An arginine on a loop stands out beside a largely hydrophobic helical surface of the target, an HPr domain-containing protein from Bacillaceae. The binder modelled against this site is a nanobody.

Target sequence: MDNKLTFQLKVESQLRIDQVIKINQLSKSYDGKISLLTKNNSIINTANLPSLITYLLTVKNGHVLNINIEGPFPQLKQYDLEQICSSAVVRKSHPALQPAMKVKIQ

Starting nanobody: ELQLVESGGGLVQAGGSLTVSCAASGFTIRNSIMHWSRQAPGKERELVATILPNGRTFYADTVKGRFTISRDNAKNTLYLQMNSLKPEDTAMYYCARIEEGPEVKEYWGQGTQVTVSG

This is the structural model for those sequences.
């Protein structure tokens, strides 16, 4: 079966940091490699969180991600990525905080 | 106990400047990926600026050249200096910490409102 998949994914707006974190976690749990191909022919390993954040900070609304997947069941990873980038779930009004974190007025 | 407390927001005229601060406790900001994000009414939250543990900084194109992220490690405080402000910069500004590990975790403050008139 195919161990490679290259595709483009258009995102409607700049990815939120929670989406970026989910992409990174997906990549770290995958028995394979998920990469972004930049316009200057650089390759960004999505398992490297600082590199992923840095790249995704600089892209504009409506940008197209060029994605390469190498490993088992790459179509399942494509589906997972599409879900992360298009997820529109209702978020609670305040960020979910660790139990020990408190709101302070300064 | 981990806390992130933003302050310094307010009303400012277009073209003006403002600095927002984030006091951190319960962890050392020098050892964390820290960022500022913002959310305008009716819009998705967007990443504005990031500072890495090694001190490297990165900015969204919409703020590059106008905003500066920095930190004071002795005060354990993160800053965002905003110059040449535009009405489009009006948003709630959030300080956040990204903790790397087997599970990446994100911690947020309550935010501080910046309103740019004019």
């Amino acid at each position: 079966m195919d161990n490679k998949l290259t595709f483009q994914l258009k995102v409607e707006s700049q990815l939120r940091i929670d989406q970026v974190i989910k992409i990174n976690q997906l990549s770290k749990s995958y028995d394979g490699k998920i990469s972004l191909l930049t316009k200057n022919n650089s390759i960004i390993n999505t398992a490297n969180l600082p590199s992923l954040i840095t790249y995704l900070l600089t892209v504009k609304n409506g940008h197209v991600l060029n994605i390469n997947i190498e490993g088992p069941f790459p179509q399942l990873k494509q589906y997972d990525l599409e879900q992360i980038c298009s997820s529109a779930v209702v978020r609670k009004s305040h960020p979910a905080l660790q139990p020990a974190m408190k709101v302070k007025i300064q | 106990e981990l806390q992130l407390v933003e302050s310094g927001g307010g009303l400012v005229q277009a073209g003006g400047s403002l600095t927002v601060s984030c006091a951190a406790s319960g962890f050392t900001i020098r050892n964390s990926i820290m960022h500022w994000s913002r959310q305008a009414p009716g819009k998705e939250r967007e990443l504005v600026a990031t500072i890495l543990p090694n001190g490297r900084t990165f900015y969204a194109d919409t703020v590059k050249g106008r905003f500066t992220i920095s930190r004071d490690n002795a005060k354990n405080t993160l800053y965002l200096q905003m110059n040449s402000l535009k009405p489009e910069d009006t948003a709630m500004y959030y300080c956040a910490r990204i903790e790397e590990g087997p599970e990446v975790k994100e911690y947020w403050g309550q935010g501080t409102q910046v309103t740019v008139s004019g």

Residues are numbered sequentially along each chain, not by an antibody scheme. At the start, that arginine, target R16, forms a salt bridge with binder E44, while the binder's CDR loops cover target I17, I21, Q25, L49, I53 and T54. All structures and binding effects here are computed, not measured.

Would E100D, in the binder's CDR3, help or hurt the interaction with the target?

Prediction: It helps. The glutamate rests against target L49. Aspartate, one carbon shorter, keeps that contact and, in a shifted pose, forms a salt bridge with target K28, which plausibly contributes to the gain. This candidate becomes the working design.

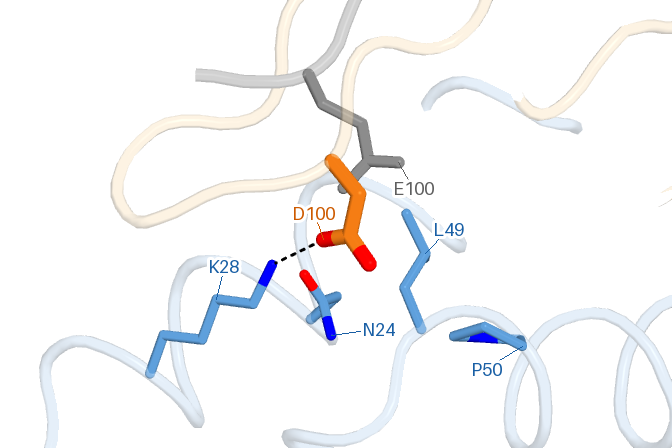
Binder E100D near target N24, K28, L49 and P50, with the old side chain gray, the new one orange and target residues blue. The close-ups each come from a single predicted structure, whose polar contacts are dashed; the text goes by what most predictions agree on, which may be fewer bonds.

Which binds more strongly, the working design or a candidate with I33F in CDR1?

Prediction: Neither; they look equivalent. Isoleucine touches target L49 and I53, and phenylalanine adds P50. As the pose moves, binder E44 pairs with target R16 and binder W108 meets target I17, but binder I98 leaves target I17 and I21. These changes may cancel out, and I33 stays.

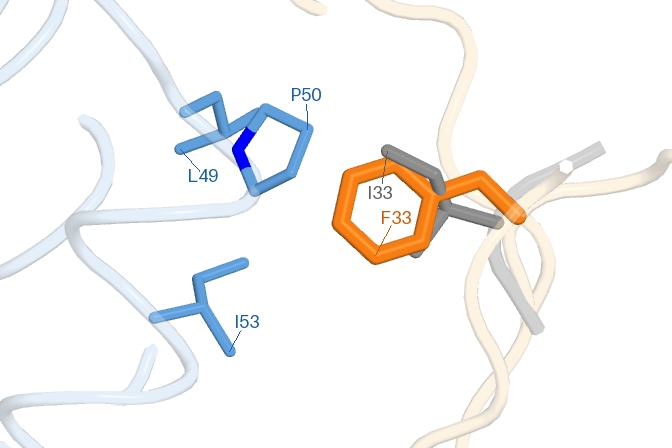
I33F beside target L49, P50 and I53, with the old binder laid onto the new pose.

Is F58V, in CDR2, better, worse or the same for binding?

Prediction: Better. Phenylalanine lies against target T54, whereas valine only grazes T54, L57 and T58. Such light contacts do not explain the gain, though removing the ring may let the binder settle into its altered pose. V58 joins the working design.

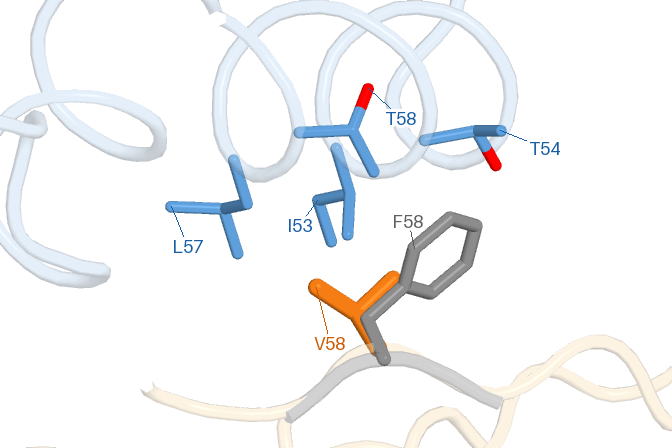
F58V beside target I53, T54, L57 and T58, with the old binder laid onto the new pose.

Is binding lost with D100W in CDR3?

Prediction: Yes, it declines sharply. Aspartate pairs with target K28 and touches L49, while tryptophan is bulky and has no charge to offer the lysine. This candidate cannot be placed reliably on the target, so its contacts are unknown. D100 stays.

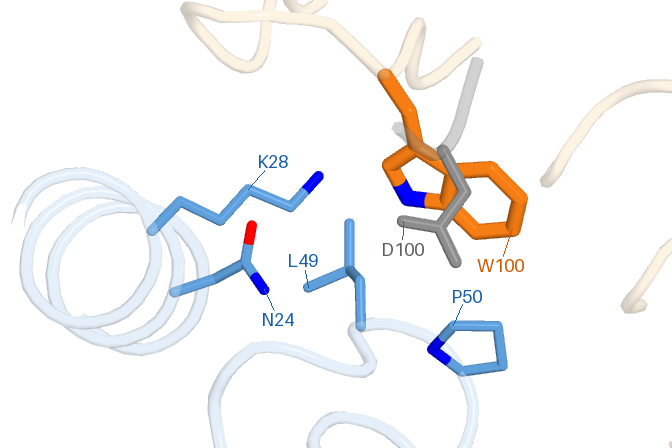
D100W with target N24, K28, L49 and P50.

Does the reverse substitution D100E damage binding, now that V58 is present?

Prediction: It does; binding suffers. Glutamate keeps both the salt bridge to target K28 and the contact with L49, but the pose shifts and binder G101 loses its backbone hydrogen bond to K28. Charge alone seems insufficient: the shorter aspartate, which is retained, may hold the loop at a better distance.

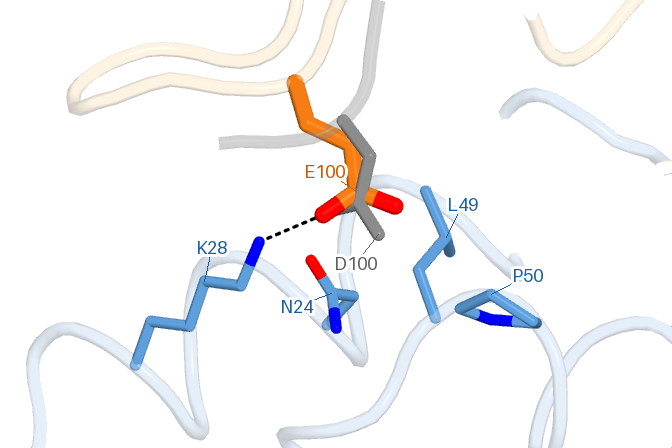
D100E with target N24, K28, L49 and P50.

Would V104T, also in CDR3, help or hurt?

Prediction: Neither, really. Valine nestles against target I21, Q25 and L49. The similarly shaped threonine keeps the backbone hydrogen bond to Q25 but exchanges the packing for hydrogen bonds to target N24 and K28. The pose adjusts, and binder H35 meets target I17. Polar gains apparently offset the lost packing, and V104 remains.

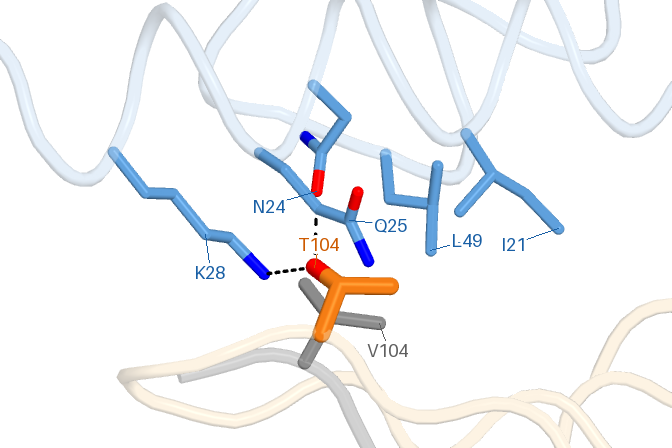
V104T with target I21, N24, Q25, K28 and L49.

How does L52F, in CDR2, rank against the working design?

Prediction: The candidate appears stronger. Leucine touches target P50, while phenylalanine spans P50 and I53. Binder T50 also gains target I53 and binder E44 leans on target R16, although binder I33 and I98 lose target I53 and I21, respectively. A broad ring probably suits this nonpolar patch, and F52 is carried forward.

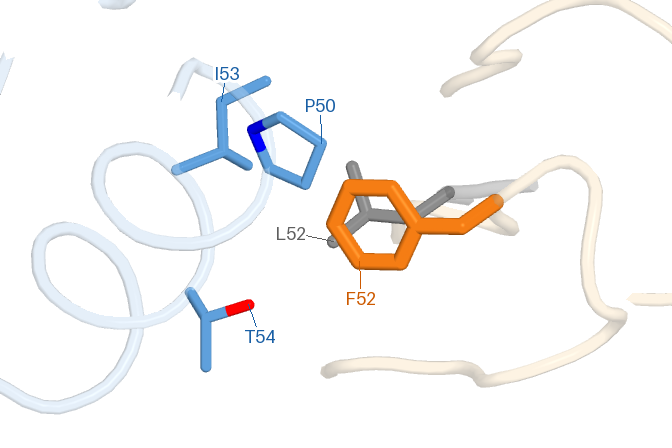
L52F with target P50, I53 and T54.

Is V104H better, worse or the same as the working design?

Prediction: Much worse. Valine fits among target I21, Q25 and L49, with its backbone bonded to Q25, but histidine yields no dependable binding arrangement. Since threonine is tolerated, the likelier problem is the ring's size and shape rather than polarity alone. V104 is kept.

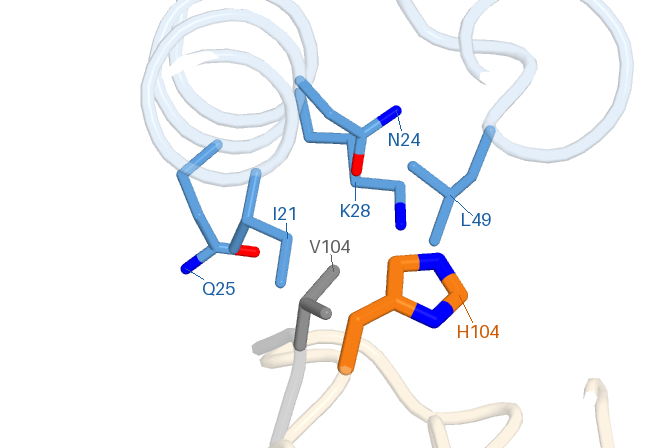
V104H with target I21, N24, Q25, K28 and L49, the candidate laid onto the earlier design's pose.

Is binding lost with F52M?

Prediction: Yes, it declines. Methionine still reaches target P50 and I53, but binder T50 loses its contact with I53 as binder I33 regains one. A flexible chain may cover the same residues less effectively than a flat ring. F52 stays.

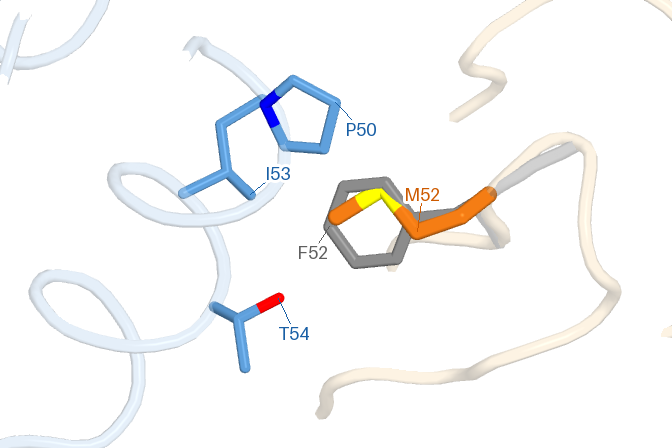
F52M beside target P50, I53 and T54, with the old binder laid onto the new pose.

Does G101W, in CDR3, damage binding?

Prediction: It does, severely. Glycine's backbone forms a hydrogen bond with target K28, whereas tryptophan makes no lasting contact with the target. Glycine can adopt backbone angles that other residues find costly, and this bond may depend on them. G101 is retained.

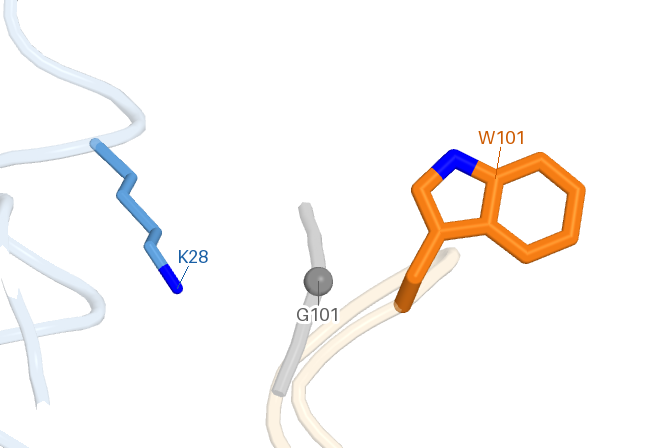
G101W with target K28.

Would E106L, toward the end of CDR3, help or hurt?

Prediction: It helps. Glutamate touches only target I21, while leucine contacts I17, D18 and I21. Binder I33 also recovers target I53, and the binder's framework residue L47 gains target Q14 and I17. Leucine likely suits the isoleucines while removing a negative charge near the acidic D18. L106 enters the working design.

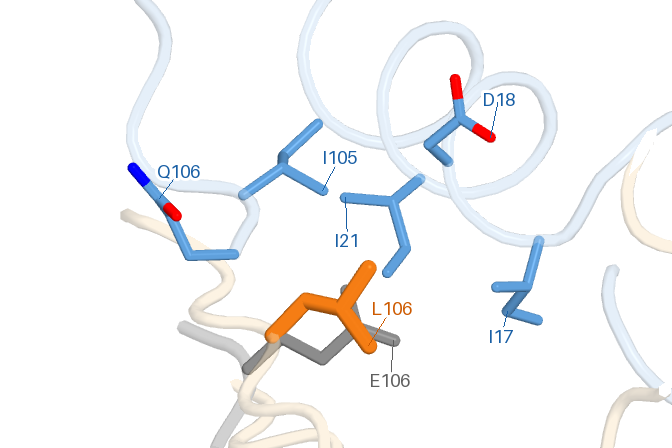
E106L with target I17, D18, I21, I105 and Q106.

Which binds more strongly, the F52S candidate or the working design?

Prediction: The working design, by a wide margin. Where phenylalanine covers target P50 and I53, serine merely brushes P50. In the shifted pose, binder I33 picks up P50, but binder L47 loses its packing and backbone hydrogen bond with target Q14, and binder I98 leaves target I21. A small polar group seems unable to replace the ring.

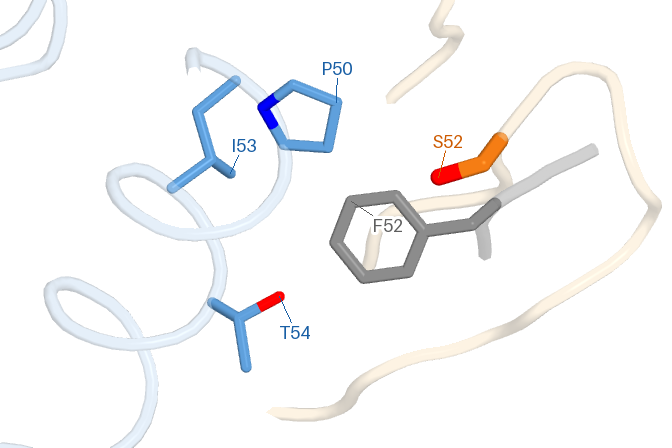
F52S with target P50, I53 and T54.

Is I33Y better, worse or the same for binding?

Prediction: Far worse. Tyrosine shifts the pose and adds target P50 to isoleucine's contacts with L49 and I53. Phenylalanine does likewise without penalty, so the contacts do not explain the drop. The hydroxyl may be unwelcome on this nonpolar patch, though the two rings are tried in different working designs. I33 stays.

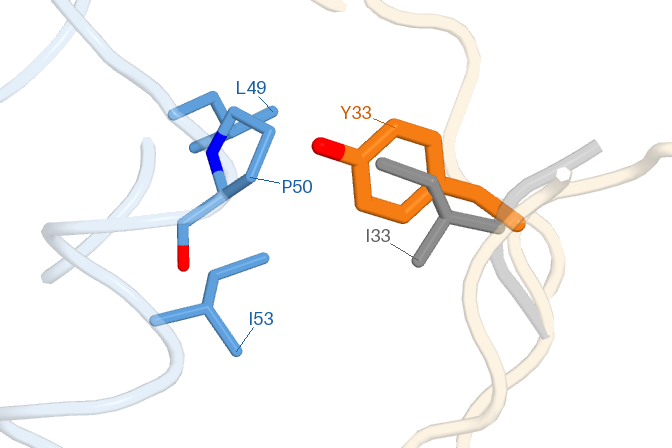
I33Y beside target L49, P50 and I53, with the old binder laid onto the new pose.

Is binding lost with D100W, now that F52 and L106 are in place?

Prediction: Yes, it again falls steeply. This time tryptophan lies on target L49 and P50, but the salt bridge to K28 is gone and binder I33 loses target L49. Extra nonpolar surface appears to be a poor trade for the charge pair, and D100 remains.

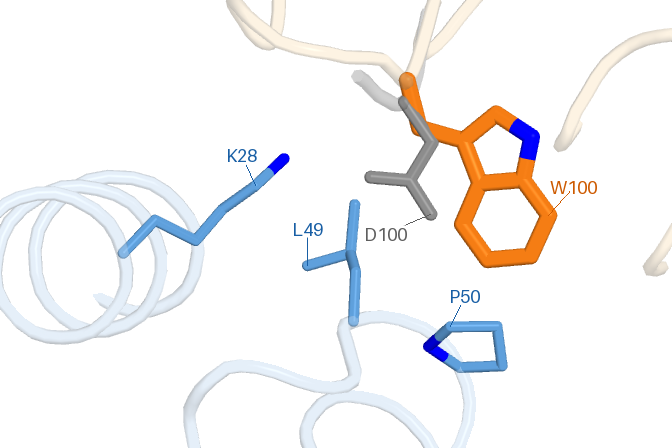
D100W with target K28, L49 and P50.

Does G101N damage binding?

Prediction: It does; binding weakens. Asparagine loses glycine's backbone hydrogen bond to target K28 and finds no stable partner, although binder V104 now touches that lysine. Losing the bond with a modest side chain as well as a large one suggests that the loop needs glycine, which is kept.

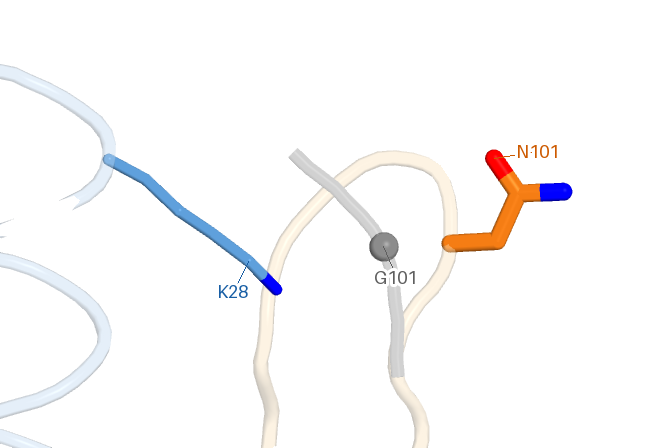
G101N with target K28.

Would T50F, in the binder's CDR2, help or hurt?

Prediction: It hurts. Threonine sits against target I53, and phenylalanine extends to I17 and L57 as well. However, binder H35, I98 and L106 lose target I17, I21 and D18, respectively. The ring may win its contacts by crowding its neighbours, and T50 stays.

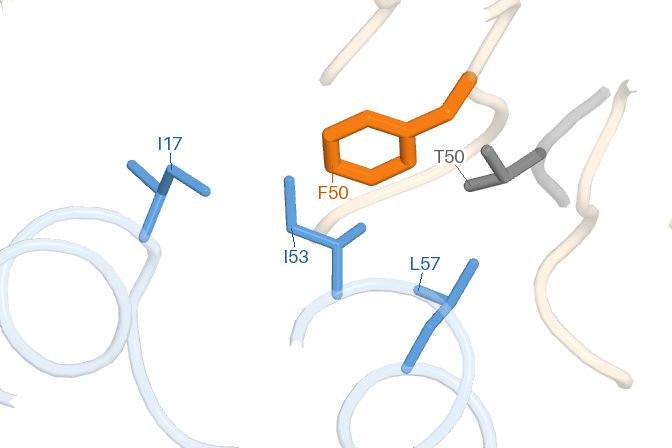
T50F with target I17, I53 and L57.

The best design overall carries L52F/F58V/E100D/E106L. It is predicted to bind far better than the starting nanobody, and its interface is modelled with confidence.

Final sequence: ELQLVESGGGLVQAGGSLTVSCAASGFTIRNSIMHWSRQAPGKERELVATIFPNGRTVYADTVKGRFTISRDNAKNTLYLQMNSLKPEDTAMYYCARIEDGPEVKLYWGQGTQVTVSG

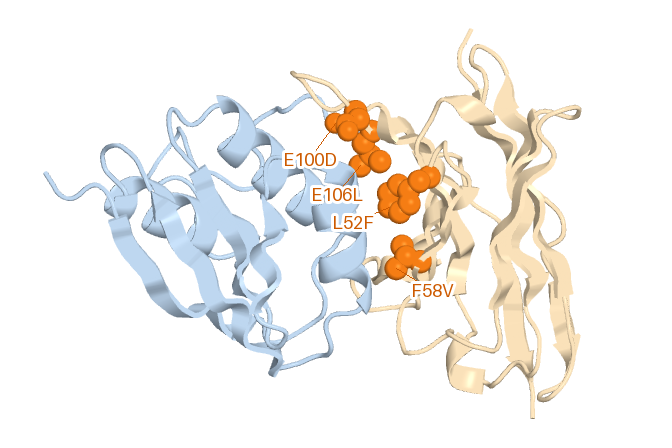
The whole final complex, with the target pale blue, the binder pale orange and the side chains that differ from the start as orange spheres.

The predictions favor a binder that covers this target's hydrophobic surface while engaging its K28. In CDR3, that means a short acid at 100 and glycine at 101 to hold the lysine, a compact valine or threonine at 104, and leucine at 106 beside target I17 and I21. In CDR2, they favor an aromatic ring at 52 over target P50 and I53, with smaller side chains at binder positions 50 and 58. Binder I33 covers target L49 and I53, while binder H35, E44, L47, I98 and W108 complete the modelled interface, though no substitution tests them.

The changes to avoid in the binder are lengthening the acid at 100 or trading it for a bulky ring, adding a side chain at 101, giving up the ring at 52, and placing tyrosine at 33, phenylalanine at 50 or 58, or histidine at 104.